User: The target is the phospholipase D-like domain-containing protein DpdK from Escherichia coli.

Target sequence: MFGQQSLSVQFSGLILYPELIWLISPWMSDFDVIDNRGGQWSFLDPSWGARMISFQELLATAVNNGCPLRIVTRKDTHSVVFIERLLMRLSPDHDMQYLYHENLHAKGLL

Starting minibinder: SKLKKLIKKFHKDLEKFFNSGGDVDLDLDEYDKEFDKAIKEYDKEYGKSRDFYIIDNFLFAQLGPGSFLLIKFN

Here is the predicted structure of the unmutated complex.
Amino acid sequence: MFGQQSLSVQFSGLILYPELIWLISPWMSDFDVIDNRGGQWSFLDPSWGARMISFQELLATAVNNGCPLRIVTRKDTHSVVFIERLLMRLSPDHDMQYLYHENLHAKGLL
Amino acid sequence: SKLKKLIKKFHKDLEKFFNSGGDVDLDLDEYDKEFDKAIKEYDKEYGKSRDFYIIDNFLFAQLGPGSFLLIKFN
């Protein structure tokens, strides 16, 4: 999980007002990306508490500010749960769309 | 750079894939290999490995095998 903390430094304040976010992964899980325990990042979203901020929380802030989000993932348990929990964070008029990428068939590998 | 061209191609292919509702092919395994090569060349030219790349109005990160974050800015 140490790579996720490195990503938090790389996601400057610009990520909250981008034109479009693409997220592509064969499976997804949530993880902490921003260390806000000192409150130094609360200017990005005043609703963020003095705690670690998760990837889903960062995405939700961007999307709720009007940013389109497009997700391409596999239809597996982790990705379905990730998307459902992310949707629960989003405003009713959000612009998030997702598609499931076709899985490789075991028969095609034989 | 090769990485710059690949990021722009990836963005276009993602748009085609999504606008078609998933009917247009998107070869993520091929992109994983192409990005591995382009990133190695870029890191050698610019002297160090990075967790993300800012090129033109894009932020690109390879999050793991077959996993990508691509952010477009105005």

Expert: All structures and outcomes here are computed predictions, and none has been confirmed by experiment.

User: The first round makes L59M in the binder's second strand. What happens?

Expert: L59 has no steady target contact. The substitution is predicted to be beneficial, and this design becomes the template, the base for further changes. M59 reaches target G13, while binder D51 and F52 gain contact with target V9. Methionine's longer reach may let it cover the surface that glycine leaves open.

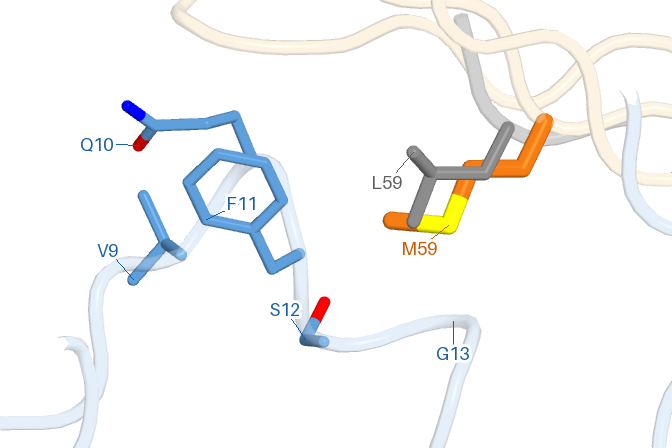
L59M near target V9, Q10 and G13, with the old side chain gray, the new one orange and target residues blue. These views use one predicted model apiece and draw its polar contacts as dashes; the description keeps to bonds found in a majority of the models.

User: What about R50E together with M59L?

Expert: Binder loop residue R50 has no lasting partner, and M59 touches target G13. The pair is predicted to be deleterious, so the template stands. Position 59 loses its contact and E50 finds none. Undoing the methionine is the likely cause, though R50E may contribute.

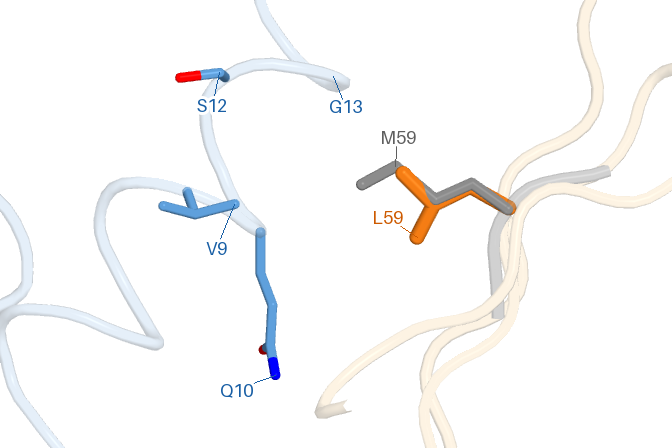
M59L beside target V9, Q10, S12 and G13.

User: How do F68Y and I71L fare in the third strand?

Expert: F68 lies against target I24 and pairs with its backbone; binder I71 touches target G13, L14 and P18. Together they are predicted to be advantageous, and both enter the template. Y68 keeps the same contacts, while L71 trades target L14 for I21. Leucine's branching may fit this hydrophobic patch better, but neither substitution can be credited alone.

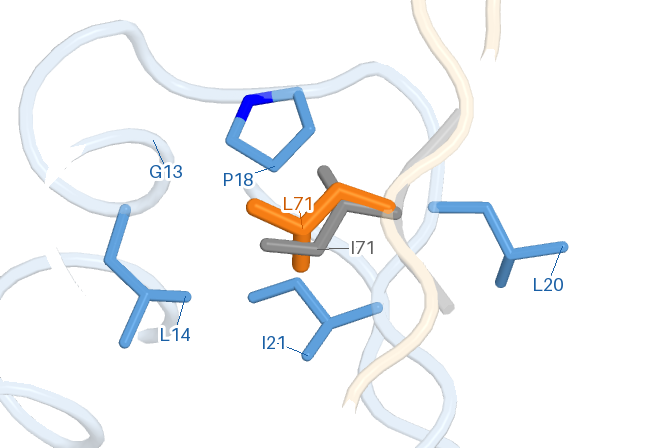
I71L among target G13, L14, P18 and I21.

User: And L69N, in the same strand?

Expert: L69 rests on target F11. Asparagine is predicted to be damaging and is not kept. It contacts target Q10 and L23 instead, and binder H11 loses its hydrogen bond to target W22. A polar amide probably makes a poor replacement for leucine beside an aromatic ring.

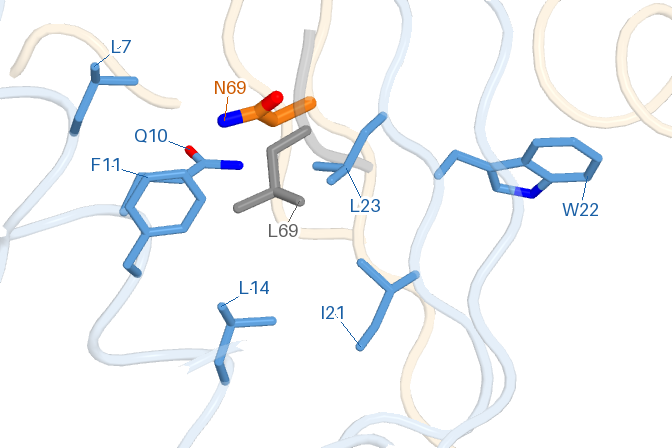
L69N with target Q10, F11 and L23.

User: What does L69Y do?

Expert: Starting again from leucine against target F11, the prediction is strongly deleterious, and L69 stays. Y69 meets target I21 and F55, while binder L63 loses target Q10 and F11. The ring may be too bulky for leucine's place, disturbing the packing nearby.

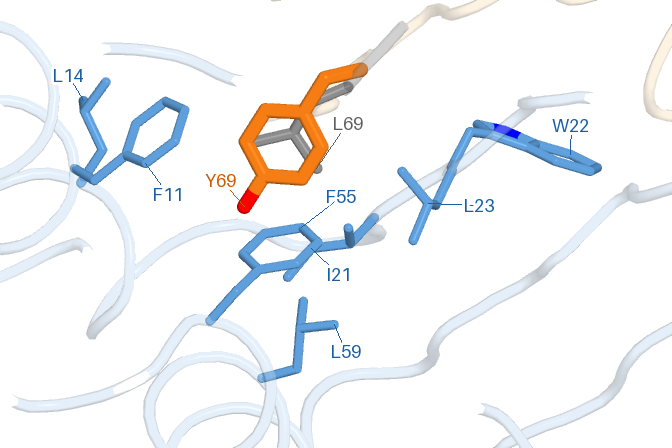
L69Y with target F11, I21 and F55.

User: What about D51Y, in a binder loop?

Expert: D51 touches target V9. The change is predicted to be neutral, leaving the template as it is. Tyrosine touches the same valine, so its extra surface apparently finds little use.

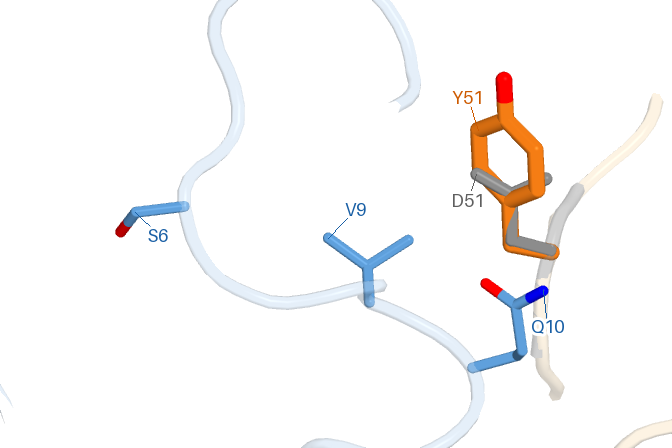
D51Y near target S6, V9 and Q10.

User: Suppose L63S and Y68K come together?

Expert: L63, in the second strand, contacts target Q10 and F11, and Y68 lies along target I24. This round is predicted to be severely damaging and is discarded. S63 has no stable contact, K68 retains only the backbone hydrogen bond, and binder L69 loses target F11. Lost hydrophobic packing is the likely reason, though each substitution's share is unknown.

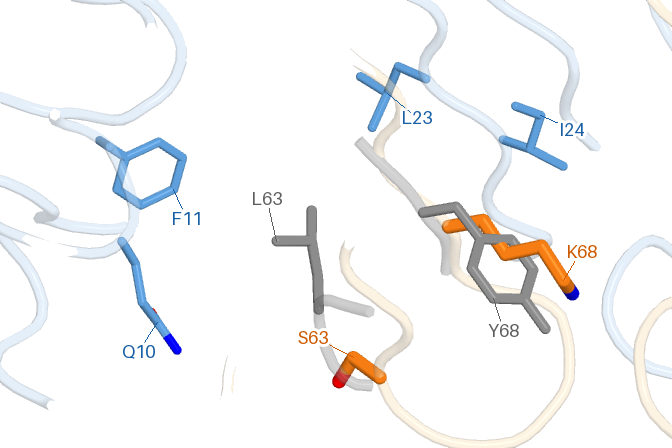
Y68K and L63S with target Q10, F11, L23 and I24.

User: How about D51Q with S67Y?

Expert: D51 sits against target V9, and S67, in the third strand, hydrogen-bonds to target S25. The predicted effect is deleterious, so neither is kept. Q51 holds the valine contact; Y67 touches target L23 and S25 without the hydrogen bond. That loss is a plausible cause, although S67Y is not tested alone.

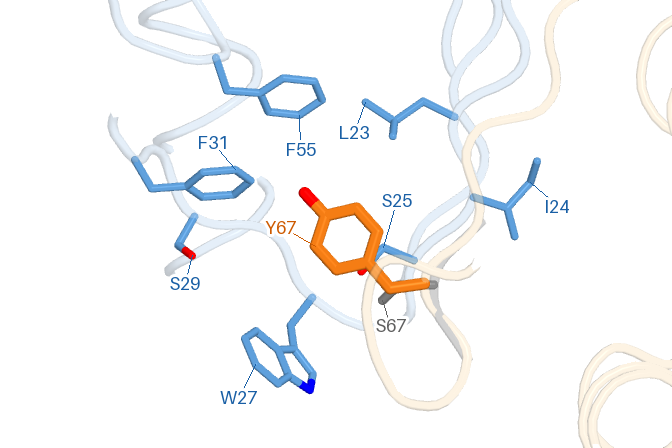
S67Y beside target L23, I24 and S25.

User: What happens with E15W in the first helix?

Expert: E15 leans on target W22. Tryptophan is predicted to be tolerated, with no change of template. It adds contact with target L20, but the hydrogen bond from binder H11 to target W22 disappears, so gain and loss may cancel.

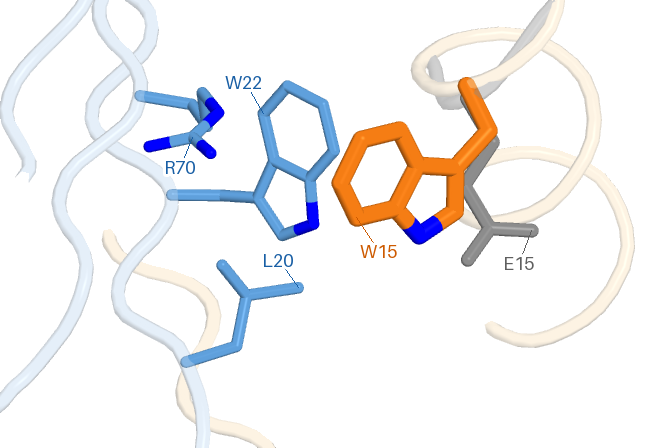
E15W with target L20, W22 and R70.

User: And L69M?

Expert: L69's partner is target F11. Methionine is predicted to be neutral, and leucine remains. M69 preserves that contact and also reaches target L14. Set beside asparagine and tyrosine, this suggests the site prefers a medium-sized, nonpolar side chain.

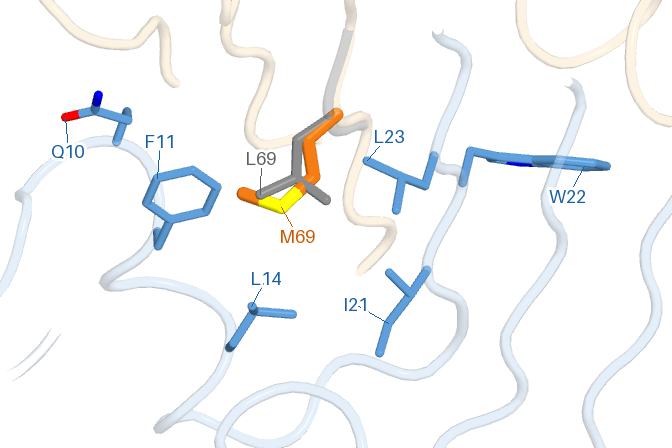
L69M near target F11, L14 and I21.

User: What does reversing a charge with E15K do?

Expert: E15 contacts only target W22. The reversal is predicted to be tolerated but is not adopted. Lysine touches the same ring, suggesting that the side chain's carbon stem matters more to this contact than its charge.

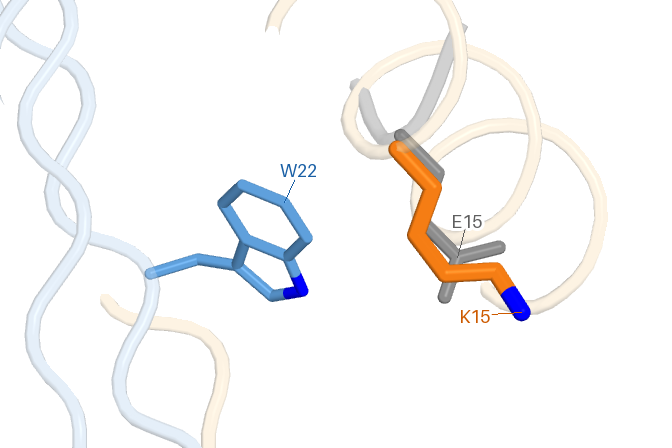
E15K beside target W22.

User: How do D29G and F52L fare?

Expert: D29, in the second helix, hydrogen-bonds to target H105, and loop residue F52 touches target V9. The pair comes out neutral in the prediction, and the template holds. L52 still meets the valine, while G29 loses its partner and binder M59 leaves target G13. The histidine bond seems dispensable; the contacts do not explain why losing the methionine contact costs nothing here.

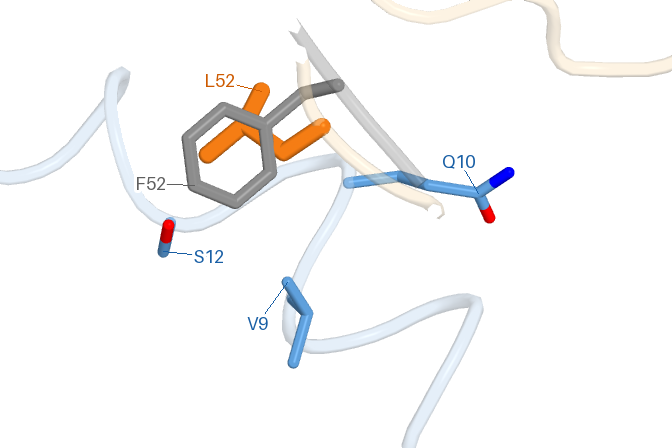
F52L with target V9, Q10 and S12.

User: What about N74I, at the binder's C-terminus?

Expert: N74 lies against target E19. Isoleucine is predicted to be neutral and is not carried forward. It only grazes the glutamate, so this terminal contact probably contributes little.

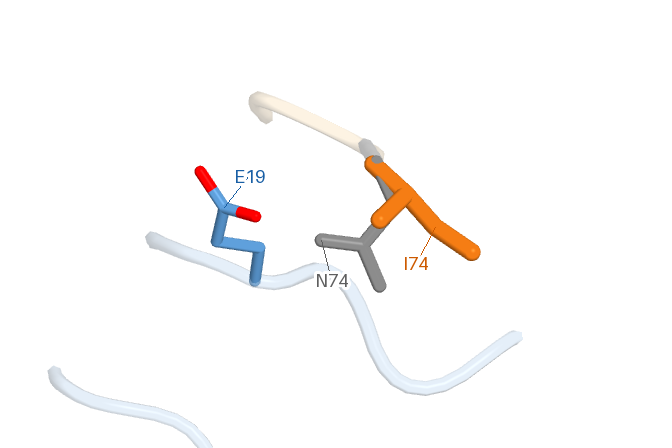
N74I beside target E19.

User: And F18M, in the first helix?

Expert: F18 nestles among target W22, R70, I71, V72, Q97, Y98 and L99. The substitution is predicted to be tolerated, though the template keeps phenylalanine. M18 retains target W22, R70 and L99, and binder H11 loses its hydrogen bond. Partial hydrophobic coverage of this patch may be enough.

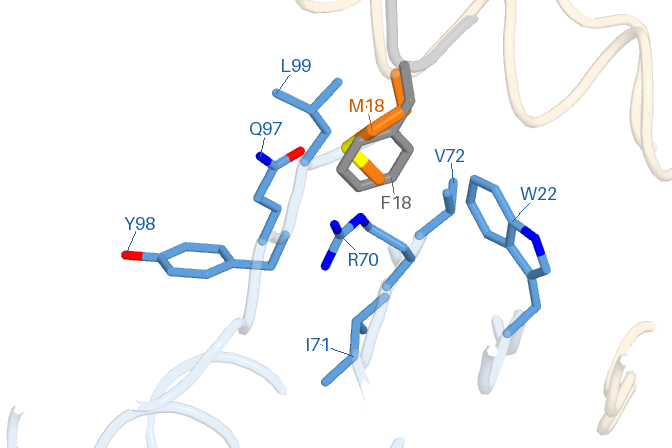
F18M among target W22, R70, V72 and L99.

User: What if E15V accompanies L69N?

Expert: E15 touches target W22, and L69 touches target F11. The combination is predicted to be damaging and is dropped. V15 keeps its partner, but N69 shifts to target L23, and binder L63 loses target Q10 and F11. Since L69N alone is also deleterious, it probably accounts for the result.

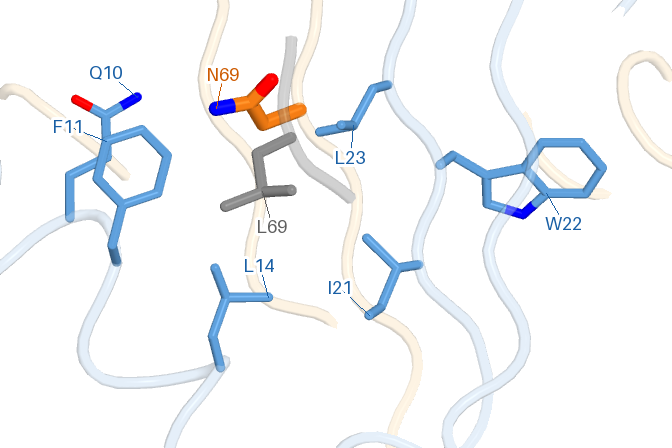
L69N near target Q10, F11 and L23.

User: How about G22A with L28F?

Expert: Binder loop residue G22 brushes target L99, while L28, in the second helix, contacts target I24 and H101. The prediction is neutral, so the template is unchanged. A22 remains peripheral, and F28 adds target V72 and L104. The hydrogen bond to target H101 passes from binder L26 to D25, suggesting that the larger ring rearranges this region without improving it.

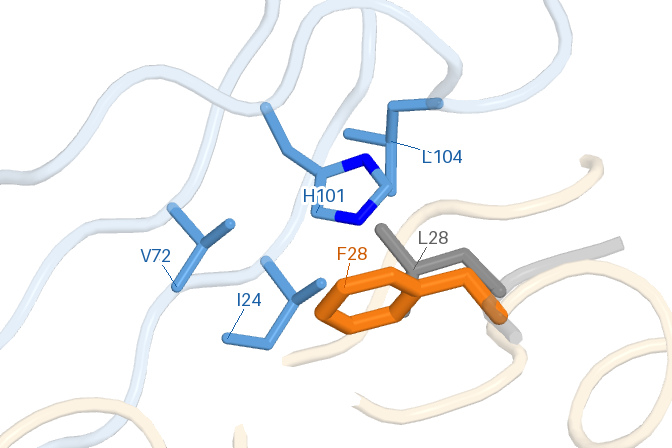
L28F with target I24, V72, H101 and L104.

User: What does D51T do?

Expert: D51 rests against target V9. Threonine is predicted to be tolerated and is not retained. It makes only glancing contact with target V9 and Q10. As with tyrosine, the result suggests that this position does not need its negative charge.

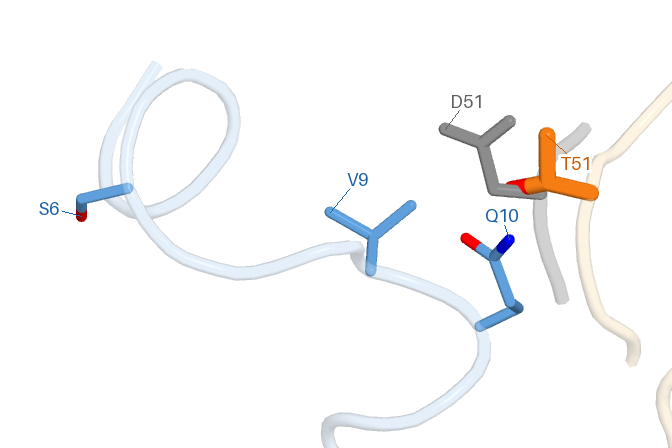
D51T near target S6, V9 and Q10.

User: And binder L14Y together with L71M?

Expert: Binder L14, in the first helix, touches target W22 and I24; L71 touches target G13, P18 and I21. The pair is predicted to be highly deleterious and is rejected. Y14 adds hydrogen bonds to the backbone of target L23, R70 and V72, but binder H11 and F18 both lose target W22. M71 now contacts target F11 and I21. Tyrosine may crowd the helix away from the tryptophan, although the methionine could also be responsible.

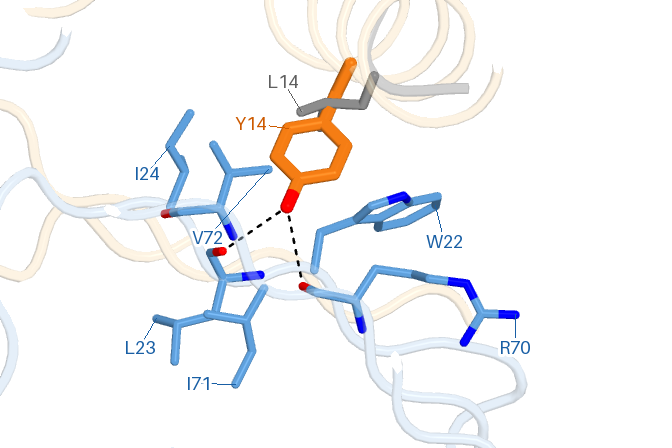
L14Y among target W22, L23, I24, R70 and V72.

User: What happens with A61V and F73Y?

Expert: A61, in the second strand, skims target Q10, and loop residue F73 covers target G13, L16 and P18. These substitutions are predicted to be neutral, and neither is adopted. V61 meets target Q10 more fully and Y73 hydrogen-bonds to the backbone of target G13. Binder D51 loses target V9 and L63 loses target Q10, perhaps offsetting those gains.

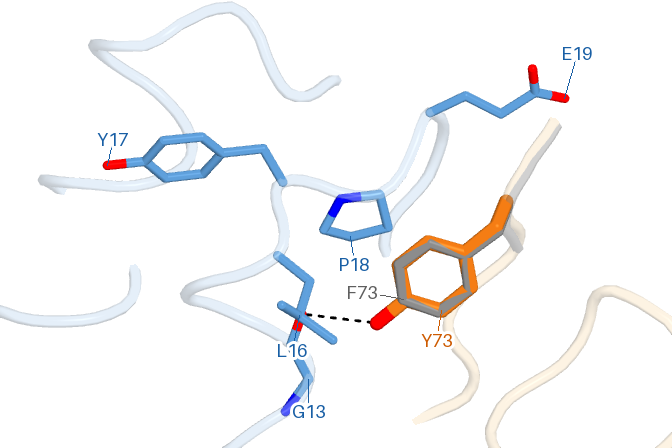
F73Y beside target G13, L16 and P18.

User: Which design is best overall?

Expert: The template carrying L59M, F68Y and I71L is predicted to be far better than the start, with a confidently modelled interface.

Final sequence: SKLKKLIKKFHKDLEKFFNSGGDVDLDLDEYDKEFDKAIKEYDKEYGKSRDFYIIDNFMFAQLGPGSYLLLKFN

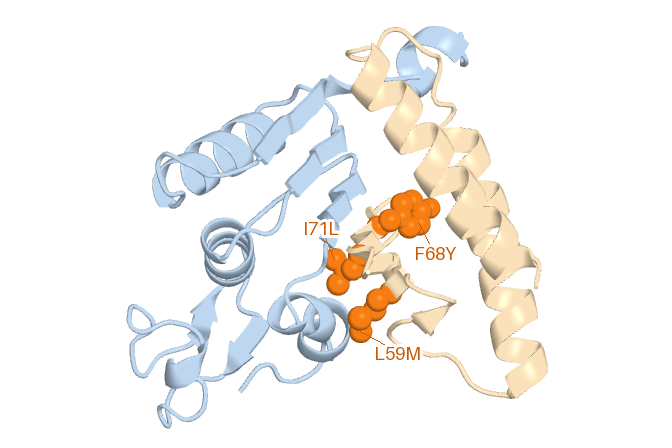
The final complex, with the target pale blue, the binder pale orange and the side chains from L59M, F68Y and I71L as orange spheres.

User: What does this target want from a binder?

Expert: The predictions favor a strand whose backbone pairs with target I24, W22, L20 and E19 through binder Y68, L70 and K72, with hydrophobic packing around it. Binder L14 and F18 cover the region around target W22, where methionine also serves at 18. Binder L63 and L69 cover target F11, with leucine or methionine suiting 69. Methionine is favored at binder position 59, as is the pairing of Y68 with L71. Binder positions 15, 51 and 74 accept quite different side chains without gain.

The predictions disfavor asparagine or tyrosine at 69, and the combinations L63S with Y68K, L14Y with L71M, D51Q with S67Y, and R50E with M59L. Extra contacts or hydrogen bonds alone do not ensure better predicted binding; preserving the fit of the nonpolar side chains around the paired strand appears to matter more.